The surface this binder covers is a broad stretch of helices, rich in hydrophobic and aromatic side chains, together with the neighbouring loops and the edge of a β-strand. It belongs to an integrating conjugative element protein of the TIGR03757 family from Pasteurellaceae. The binder is a 92-residue minibinder that lays helices across this surface and runs a short strand alongside the target's.

Target sequence: MKKKSYFYSYLAFLIGSTTQLSFANTEPNISVYTTLAYRIENPELATQIYYLDKVEQIENWLSQRFSRDPRIAEQQAKALLNSPQWAEKEKALKESYTGVISGWQNGIKKVPAVLFQSSNGDNAIIYGETNISKAKQLWQQWNQHRGKIQ

Starting binder: MEEFSEEEREIIAQNSESPADALKYLVIYRVAAKKAGSDELRERQKEIYEAINARVGLGLSFEQLERAFDAAAERYEGGDAADRVEIVRADD

Computed backbone of the complex, before any changes:
């Protein structure tokens, strides 16, 4: 079931023997899924960092603004949907909810987590490591021991 | 399942410019329906969300997003923190 990963690694190695090999473009996509409770070290090495606990903060803020009466709550939601008050939260909402969706789609089961995605190595999730430099070393070693990369 | 009211058609038209509009609608209305404890509001929200999603192509069904958000709440509130370093293969 998992032999497709070896196929891509094998092809990347063969193509990489040509004159167009670039080590810079083979860097993994590194997505971090965390909360504010887990400080990330060397965050500049990550492609993106998602703080998943911000979704709850936004939902709590919203819940405080809605009535328990369904008719009133619906009217309040309609008013908020296109309001300037929501626009200032939009960036944080987009980032946080994108992180939740991405985490669910990629099978992230707990936090902190670092997802490595690469065309020339196996994709992996590393749990419990908040130092991105160390996580990258672990992923590289894990792939090397499996014969996927040098 | 009845046709959309004029008010509902206006909501759909005004919030169908990008995938972010589908997400904004879902987040706001899902919290409203949960606060009110209203299955009727939730079901209407689902119909309107799917109409917006059909136009903007966010691509996830209402149920898929609902599961993702519920799982995220459990992960943060349930304390499902990693207690040691482990590496698992990720499916693509």
């Amino acid at each position: 079931m998992k032999k497709k990963s070896y196929f891509y690694s094998y092809l990347a190695f063969l193509i990489g023997s040509t004159t167009q090999l670039s080590f810079a473009n083979t860097e993994p996509n590194i997505s971090v899924y965390t909360t504010l409770a887990y400080r990330i070290e060397n965050p500049e090495l990550a492609t993106q960092i998602y703080y998943l606990d911000k979704v709850e903060q936004i939902e709590n803020w919203l819940s405080q603004r809605f009535s328990r009466d369904p008719r009133i709550a619906e009217q309040q939601a309609k008013a908020l949907l296109n309001s300037p008050q929501w626009a200032e939260k939009e960036k944080a909402l987009k980032e946080s909810y994108t992180g939740v969706i991405s985490g669910w789609q990629n099978g992230i089961k707990k936090v902190p987590a670092v997802l490595f995605q690469s065309s020339n190595g196996d994709n992996a999730i590393i749990y419990g490591e908040t130092n991105i430099s160390k996580a990258k070393q672990l992923w590289q070693q894990w792939n090397q021991h499996r014969g996927k990369i040098q | 399942m009845e046709e959309f009211s004029e008010e509902e058609r206006e909501i759909i038209a005004q919030n169908s410019e990008s995938p972010a509009d589908a997400l904004k609608y879902l987040v706001i209305y899902r919290v409203a329906a949960k606060k009110a404890g209203s299955d009727e509001l939730r079901e209407r929200q689902k119909e309107i969300y799917e109409a917006i999603n059909a136009r903007v192509g966010l691509g996830l069904s209402f149920e898929q997003l609902e599961r993702a958000f519920d799982a995220a709440a459990e992960r943060y509130e349930g304390g499902d923190a990693a207690d040691r370093v482990e590496i698992v293969r990720a499916d693509d």

All structures and outcomes here are computed, and none has been checked by experiment. Each variant is compared with the working design, the best so far. Mutated residues belong to the binder, and the partners they touch belong to the target.

The first variant is L23F+V31Y+I87Y. In helix 2, Leu23 rests on Leu93 and Tyr97, and Val31 sits among Glu59, Leu62, Ser63 and Phe66; strand residue Ile87 meets Ile126, Leu138 and Trp142. Predicted affinity is much lower. Phe23 shifts to Lys94, Tyr31 hydrogen-bonds to Glu59 but leaves Ser63, and Tyr87 trades Ile126 and Leu138 for Ala124. Aromatic rings may be too large for these sites.

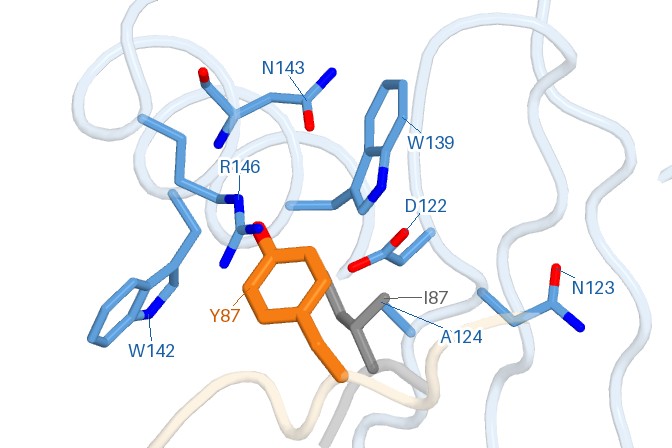
I87Y near target Ala124 and Trp142, with the old binder overlaid on the new pose: old side chain gray, new one orange, target residues blue. In every panel, a dashed line is a polar contact in that particular model; the description keeps to bonds found in a majority of the models.

In K24R+A68G+R75V, Lys24 starts against Leu81 and Trp86. In helix 4, Ala68 touches Trp104, while Arg75 hydrogen-bonds to the Ile108 backbone beside the like-charged Lys109. The modelled interaction gets weaker. Arg24 additionally reaches Glu90, but Gly68 and Val75 have no lasting partners. Glycine may also loosen the helix.

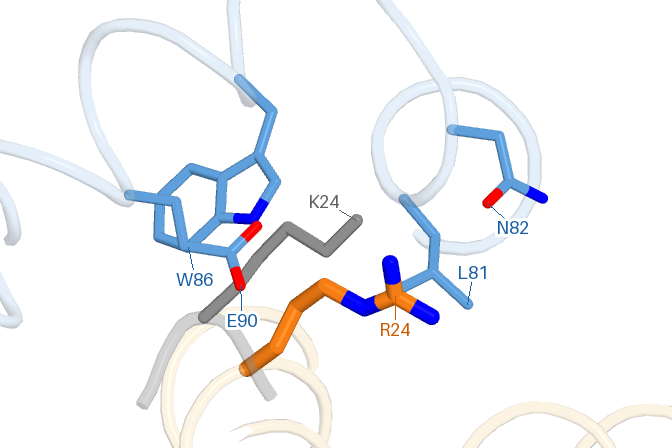
K24R with target Leu81, Trp86 and Glu90.

Y29F+R75A+E86I alters Tyr29, which touches Ala77 and hydrogen-bonds to the Lys78 backbone; Arg75, beside Lys109; and Glu86, which forms a salt bridge with Lys110 and pairs with Tyr127. The combination is predicted to be advantageous and becomes the working design. Phe29 has no consistent contact here, Ala75 meets Lys110, and Ile86 keeps the backbone bond to Tyr127. Relief of charge repulsion may help, although the previous variant also removed Arg75 and fared worse.

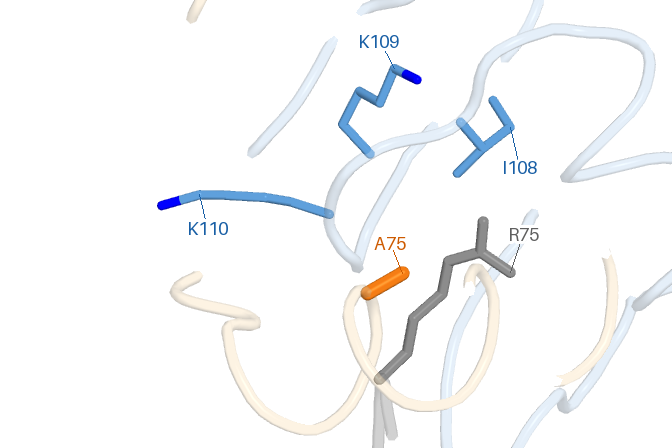
R75A with target Ile108, Lys109 and Lys110.

Next comes L23V+V27L+L60Y. Leu23 now touches Tyr97, Val27 lies among Leu62, Trp86 and Leu93, and loop residue Leu60 only grazes Ile101, Trp104 and Gln105. The set is predicted to be severely damaging. Val23 keeps Tyr97, Leu27 exchanges Trp86 for Glu59, and Tyr60 engages all its neighbours, hydrogen-bonding to Gln105. Added bulk at 27 or 60 may disturb the fit despite the new contacts.

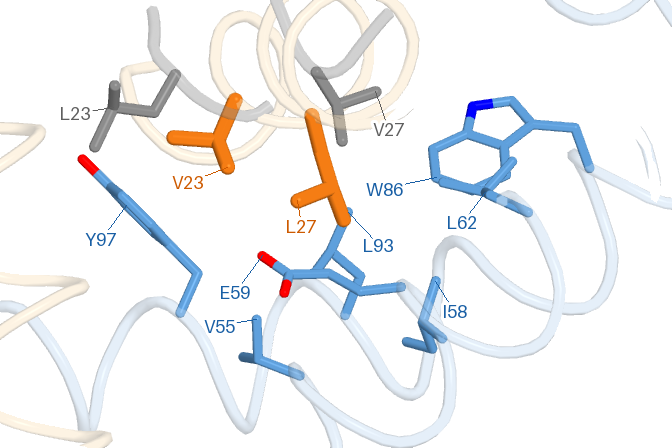
V27L and L23V with target Leu62, Trp86, Leu93 and Tyr97.

L23V+Y76I+R89P again shortens Leu23 beside Tyr97. Tyr76 lies against Thr35, Leu52 and Asp53 and hydrogen-bonds to Glu56, while Arg89 touches Trp142 and bridges to Asp122 near the positive Arg146. Predicted affinity is higher, and this becomes the working design. Val23 reaches both Leu93 and Tyr97; Ile76 and Pro89 keep the packing while shedding the polar bonds. Compact nonpolar side chains seem sufficient here, and L23V alone is unlikely to explain the preceding loss.

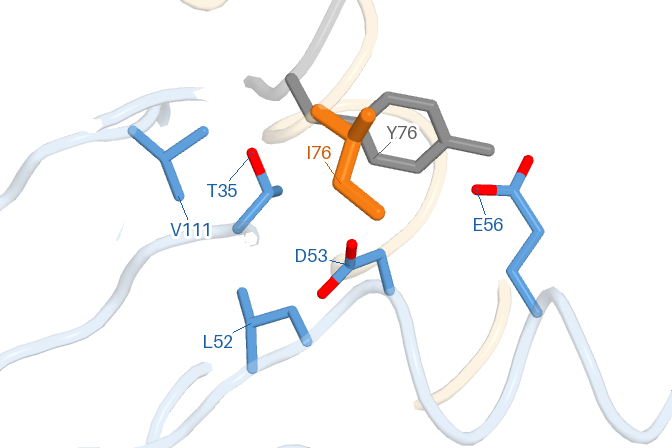
Y76I with target Thr35, Leu52, Asp53 and Glu56.

For F29Y+F69W+A81N, Phe29 now nestles against Ala77, Lys78 and Leu81, Phe69 contacts Val55 and Val100, and Ala81 skims Tyr38. The modelled interaction weakens. Tyr29 recovers its bond to the Lys78 backbone, Trp69 adds Leu93, Tyr97 and a hydrogen bond to Glu59, and Asn81 has no stable partner. The contacts do not explain the loss.

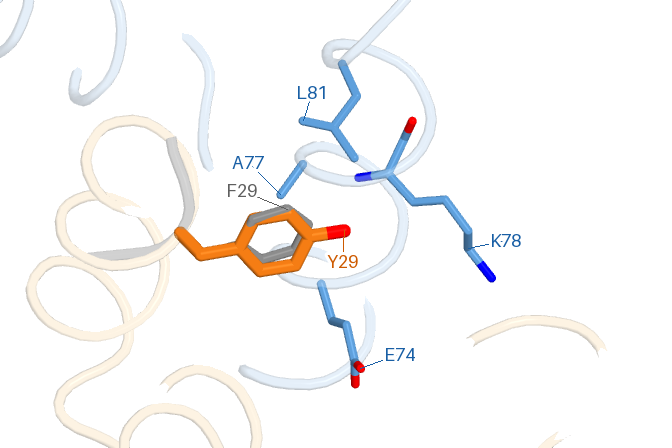
F29Y with target Ala77, Lys78 and Leu81.

A32P+L60V+D80A changes Ala32, against Phe66 and Ala73; Leu60, on Ile101; and Asp80, whose backbone bonds to Val111. These mutations are predicted to be tolerated, and the working design stays. All those contacts survive, and Ala80 adds Lys110 and Tyr127. Proline usually strains a helix, but may be accommodated because position 32 lies late in helix 2.

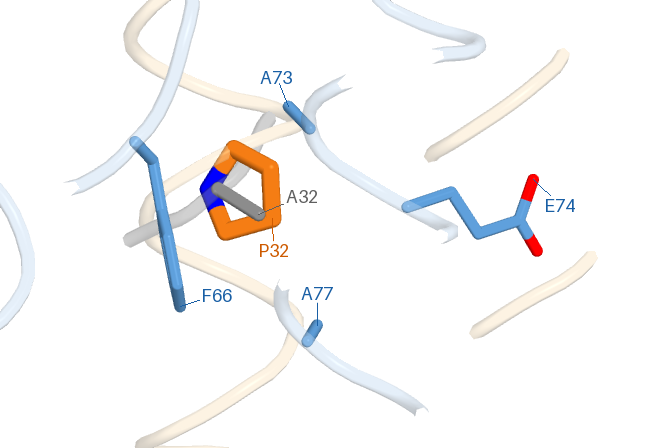
A32P with target Phe66 and Ala73.

In D21E+K24W+L65F, Asp21 begins near the like-charged Glu90, Lys24 touches Trp86 and forms a salt bridge with Glu90, and Leu65 meets Ile101. Predicted affinity falls sharply. Glu21 makes only marginal contact and Phe65 keeps Ile101. Trp24 reaches Leu81 and Leu93 and hydrogen-bonds to Glu90, but leaves Trp86. Losing the positive charge between two acidic residues could be costly.

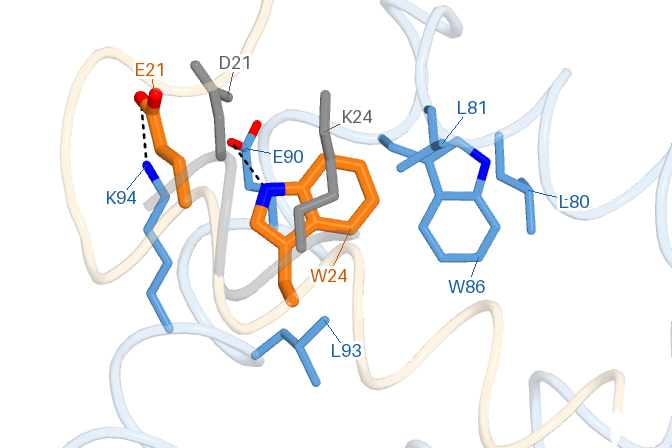
K24W and D21E with target Trp86, Glu90 and Lys94.

F29M+I86F+V88A replaces Phe29, on Ala77, Lys78 and Leu81, along with Ile86 and Val88, whose backbones pair with Tyr127 and Ile125. Predicted affinity is essentially unchanged, and nothing is carried forward. Met29 keeps the same partners, while Phe86 and Ala88 lose their strand bonds. The contacts do not show why this costs so little.

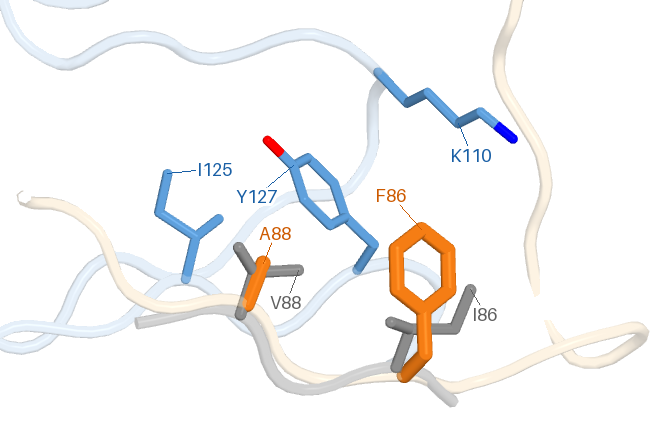
I86F and V88A with target Lys110, Ile125 and Tyr127.

With V23M+A36K+R67Y, the outgoing residues are Val23 on Leu93 and Tyr97, Ala36 on Arg68 and Pro70, and Arg67 on Trp104. The modelled interaction gets far weaker. Met23 loses Leu93, Lys36 scarcely reaches its neighbours, and Tyr67 keeps Trp104. Binder Glu7 and Ile11, in helix 1, also leave target Lys78. A long, positive side chain may be unwelcome beside the target's Arg68.

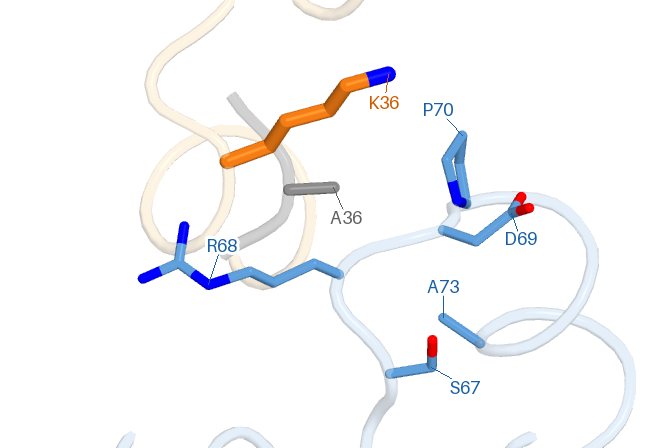
A36K with target Arg68 and Pro70.

A20Q+L60A+D80T involves Ala20, against Lys94 and Tyr97; Leu60, on Ile101; and Asp80, bonded to Val111. The changes are predicted to be tolerated but are not kept. Gln20 retains both partners, Ala60 loses contact, and Thr80 makes a backbone bond with Tyr38 instead. The original contacts of these two loop positions appear dispensable.

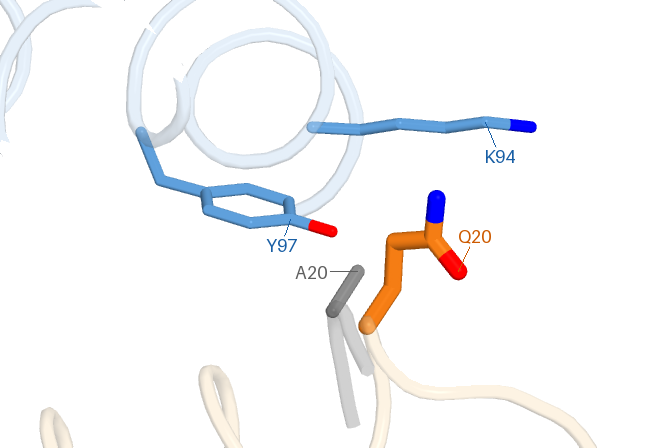
A20Q with target Lys94 and Tyr97.

F29M+K46R+I86E revisits Phe29 on the Ala77, Lys78 and Leu81 patch and Ile86 beside Tyr127; Lys46, in helix 3, has no regular partner. The modelled interaction holds level, so the working design stands. Met29 again covers the patch, Arg46 stays clear, and Glu86 restores the Lys110 salt bridge. Position 86 seems indifferent to charge, making E86I an unlikely sole source of the earlier gain.

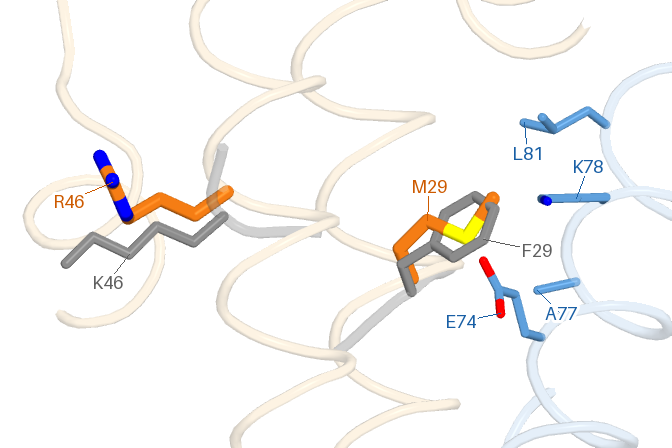
F29M and K46R, shown with target Ala77, Lys78 and Leu81.

In F29W+F69W+R84W, tryptophan replaces Phe29 on that same patch, Phe69 on Val55 and Val100, and Arg84, which brushes Tyr127. Predicted affinity is lower. Trp29 keeps its partners and Trp84 remains peripheral, but Trp69 moves to Tyr97, and binder Glu7 and Ile11 leave target Lys78. Both variants containing F69W lose ground, suggesting, without isolating the cause, that this site prefers the smaller ring.

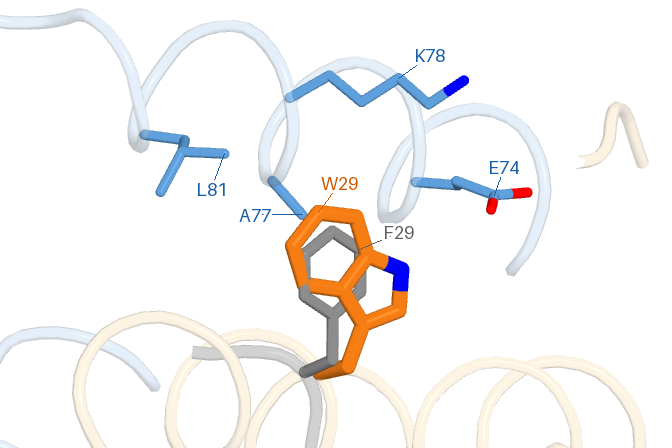
F29W with target Ala77, Lys78 and Leu81.

Q14D+A20V+S38A mutates Gln14, in faint contact with Asn82; Ala20, on Lys94 and Tyr97; and Ser38, on Pro70. Together they are predicted to be highly damaging. Asp14 has no partner, Val20 adds Thr98, and Ala38 keeps Pro70, while binder Glu7 and Ile11 again leave target Lys78. Since glutamine is accepted at 20, size alone is an unlikely explanation; valine's branching near the backbone may shift the helices.

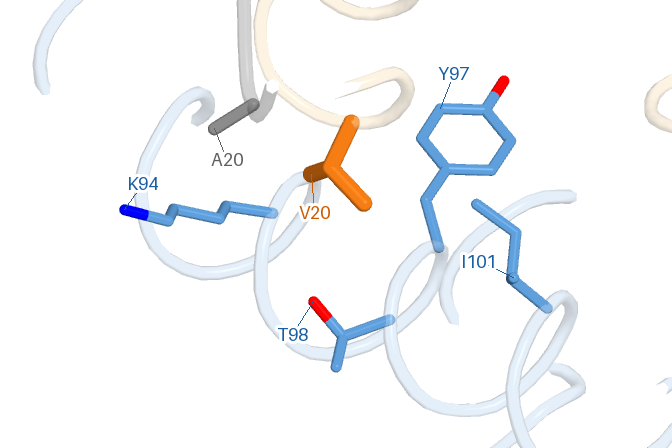
A20V with target Lys94, Tyr97 and Thr98, the old binder overlaid on the new pose.

E7P+A20R+R30F changes Glu7 and Arg30, which form salt bridges with Lys78 and Glu59 respectively, and Ala20, beside Lys94 and Tyr97. Predicted affinity drops steeply. Pro7 loses contact, Arg20 only skims Glu90, and Phe30 hardly reaches Glu59. Losing the charge pairs probably contributes, and arginine may be repelled by Lys94, although the third variant improved without the Glu7 bridge.

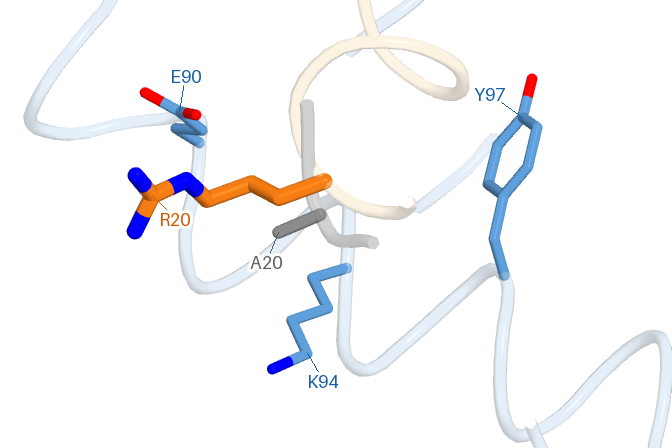
A20R with target Glu90, Lys94 and Tyr97.

In K35L+L65N+A68F, Lys35 initially hydrogen-bonds to the backbones of Ser63 and Phe66, Leu65 touches Ile101, and Ala68 lies against Val100 and Trp104. The modelled interaction becomes much weaker. Leu35 stays in contact and makes a backbone bond with Arg68, but lacks the amine that probably caps the target's helix. Asn65 swaps Ile101 for a hydrogen bond to Tyr97, and Phe68 adds Ile101, perhaps crowding the site.

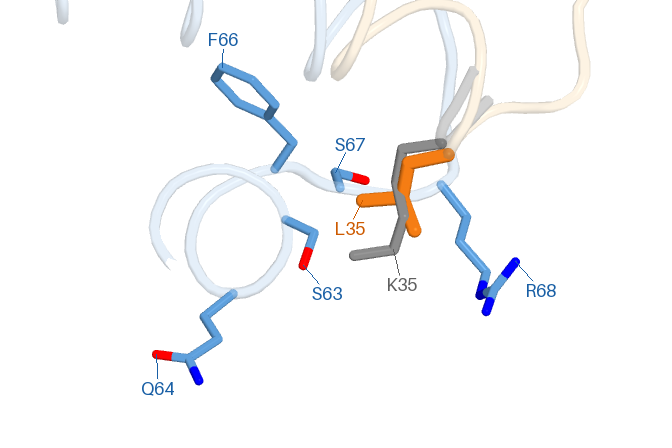
K35L with target Ser63, Phe66 and Arg68.

V31T+I76L+V85T alters Val31, among Glu59, Leu62, Ser63 and Phe66; Ile76, on Thr35, Leu52 and Asp53; and Val85, on Glu129. The set is predicted to be tolerated and is not adopted. Thr31 loses only Glu59, Leu76 trades Thr35 for Glu56, and Thr85 makes glancing contacts. Similar side-chain sizes probably preserve the fit.

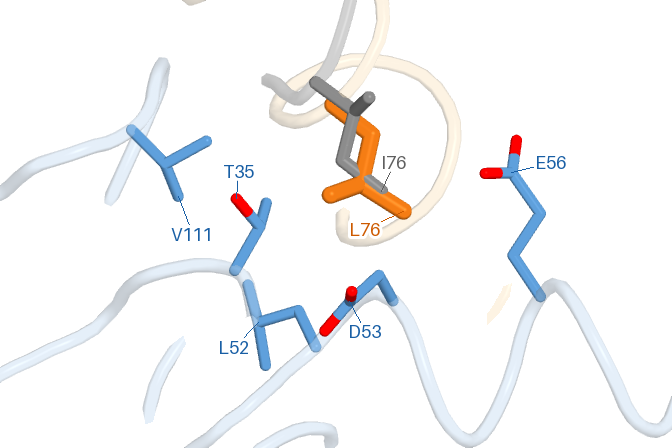
I76L with target Thr35, Leu52, Asp53 and Glu56.

D80N+I87L+D92T changes Asp80, bonded to Val111; Ile87, against Ile126, Leu138 and Trp142; and Asp92, which grazes Lys2 and Asn123. Predicted affinity stays about the same, leaving the working design in place. Asn80 makes a backbone bond with Tyr38, Thr92 is free, and Leu87 keeps Ile126 and Trp142 while exchanging Leu138 for Ala124. Leucine seems to fit this hydrophobic site more readily than tyrosine.

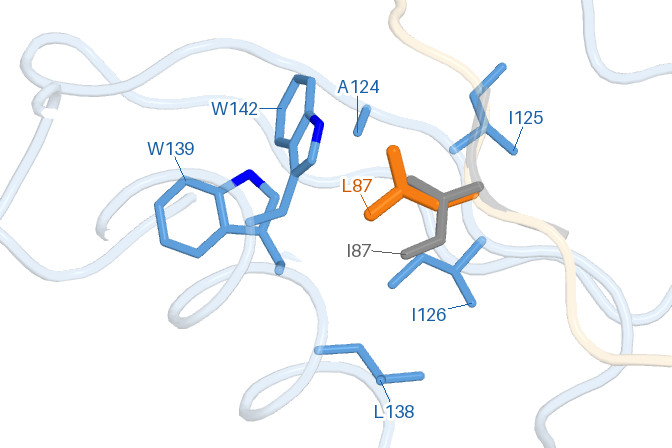
I87L with target Ala124, Ile126, Leu138 and Trp142.

The best design overall comes from the fifth variant and carries L23V+Y29F+R75A+Y76I+E86I+R89P. Its predicted affinity is much higher than that of the starting binder, and its interface is modelled with confidence.

Final binder: MEEFSEEEREIIAQNSESPADAVKYLVIFRVAAKKAGSDELRERQKEIYEAINARVGLGLSFEQLERAFDAAAEAIEGGDAADRVIIVPADD

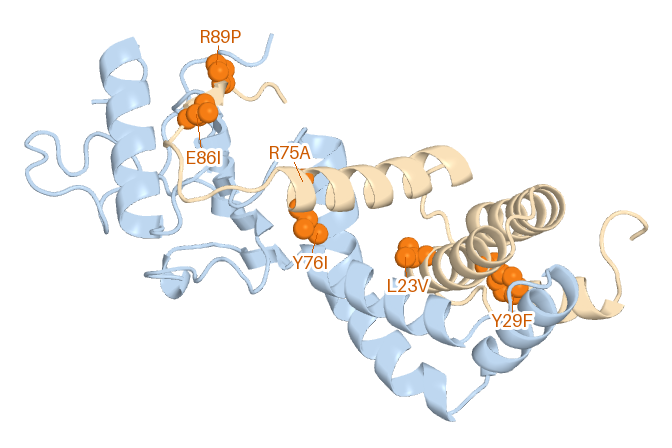
The final complex, with the target pale blue, the binder pale orange and side chains that differ from the start as orange spheres.

Because mutations always come in groups, the preferences at single positions remain inferences. Along binder helix 2, the predictions favor compact side chains at 23, 27 and 31, facing target Leu93, Tyr97, Leu62 and Phe66, with phenylalanine or methionine at 29 and alanine at 36. They favor keeping binder Lys24 and Arg30 opposite target Glu90 and Glu59, and binder Lys35 at the backbone of target Ser63 and Phe66.

In helix 4, they favor binder Leu65, Ala68 and Phe69 against target Ile101, Trp104 and Val100, alanine at 75 near the target's lysines, and isoleucine or leucine at 76 against target Leu52. On the strand, isoleucine or leucine at 87 and proline at 89 suit target Trp142, while binder positions 80, 86 and 88 are permissive. The main things to avoid are larger aromatic rings in sites already filled, the loss of helix 2's positive side chains, and new positive charge beside target Arg68 or Lys94.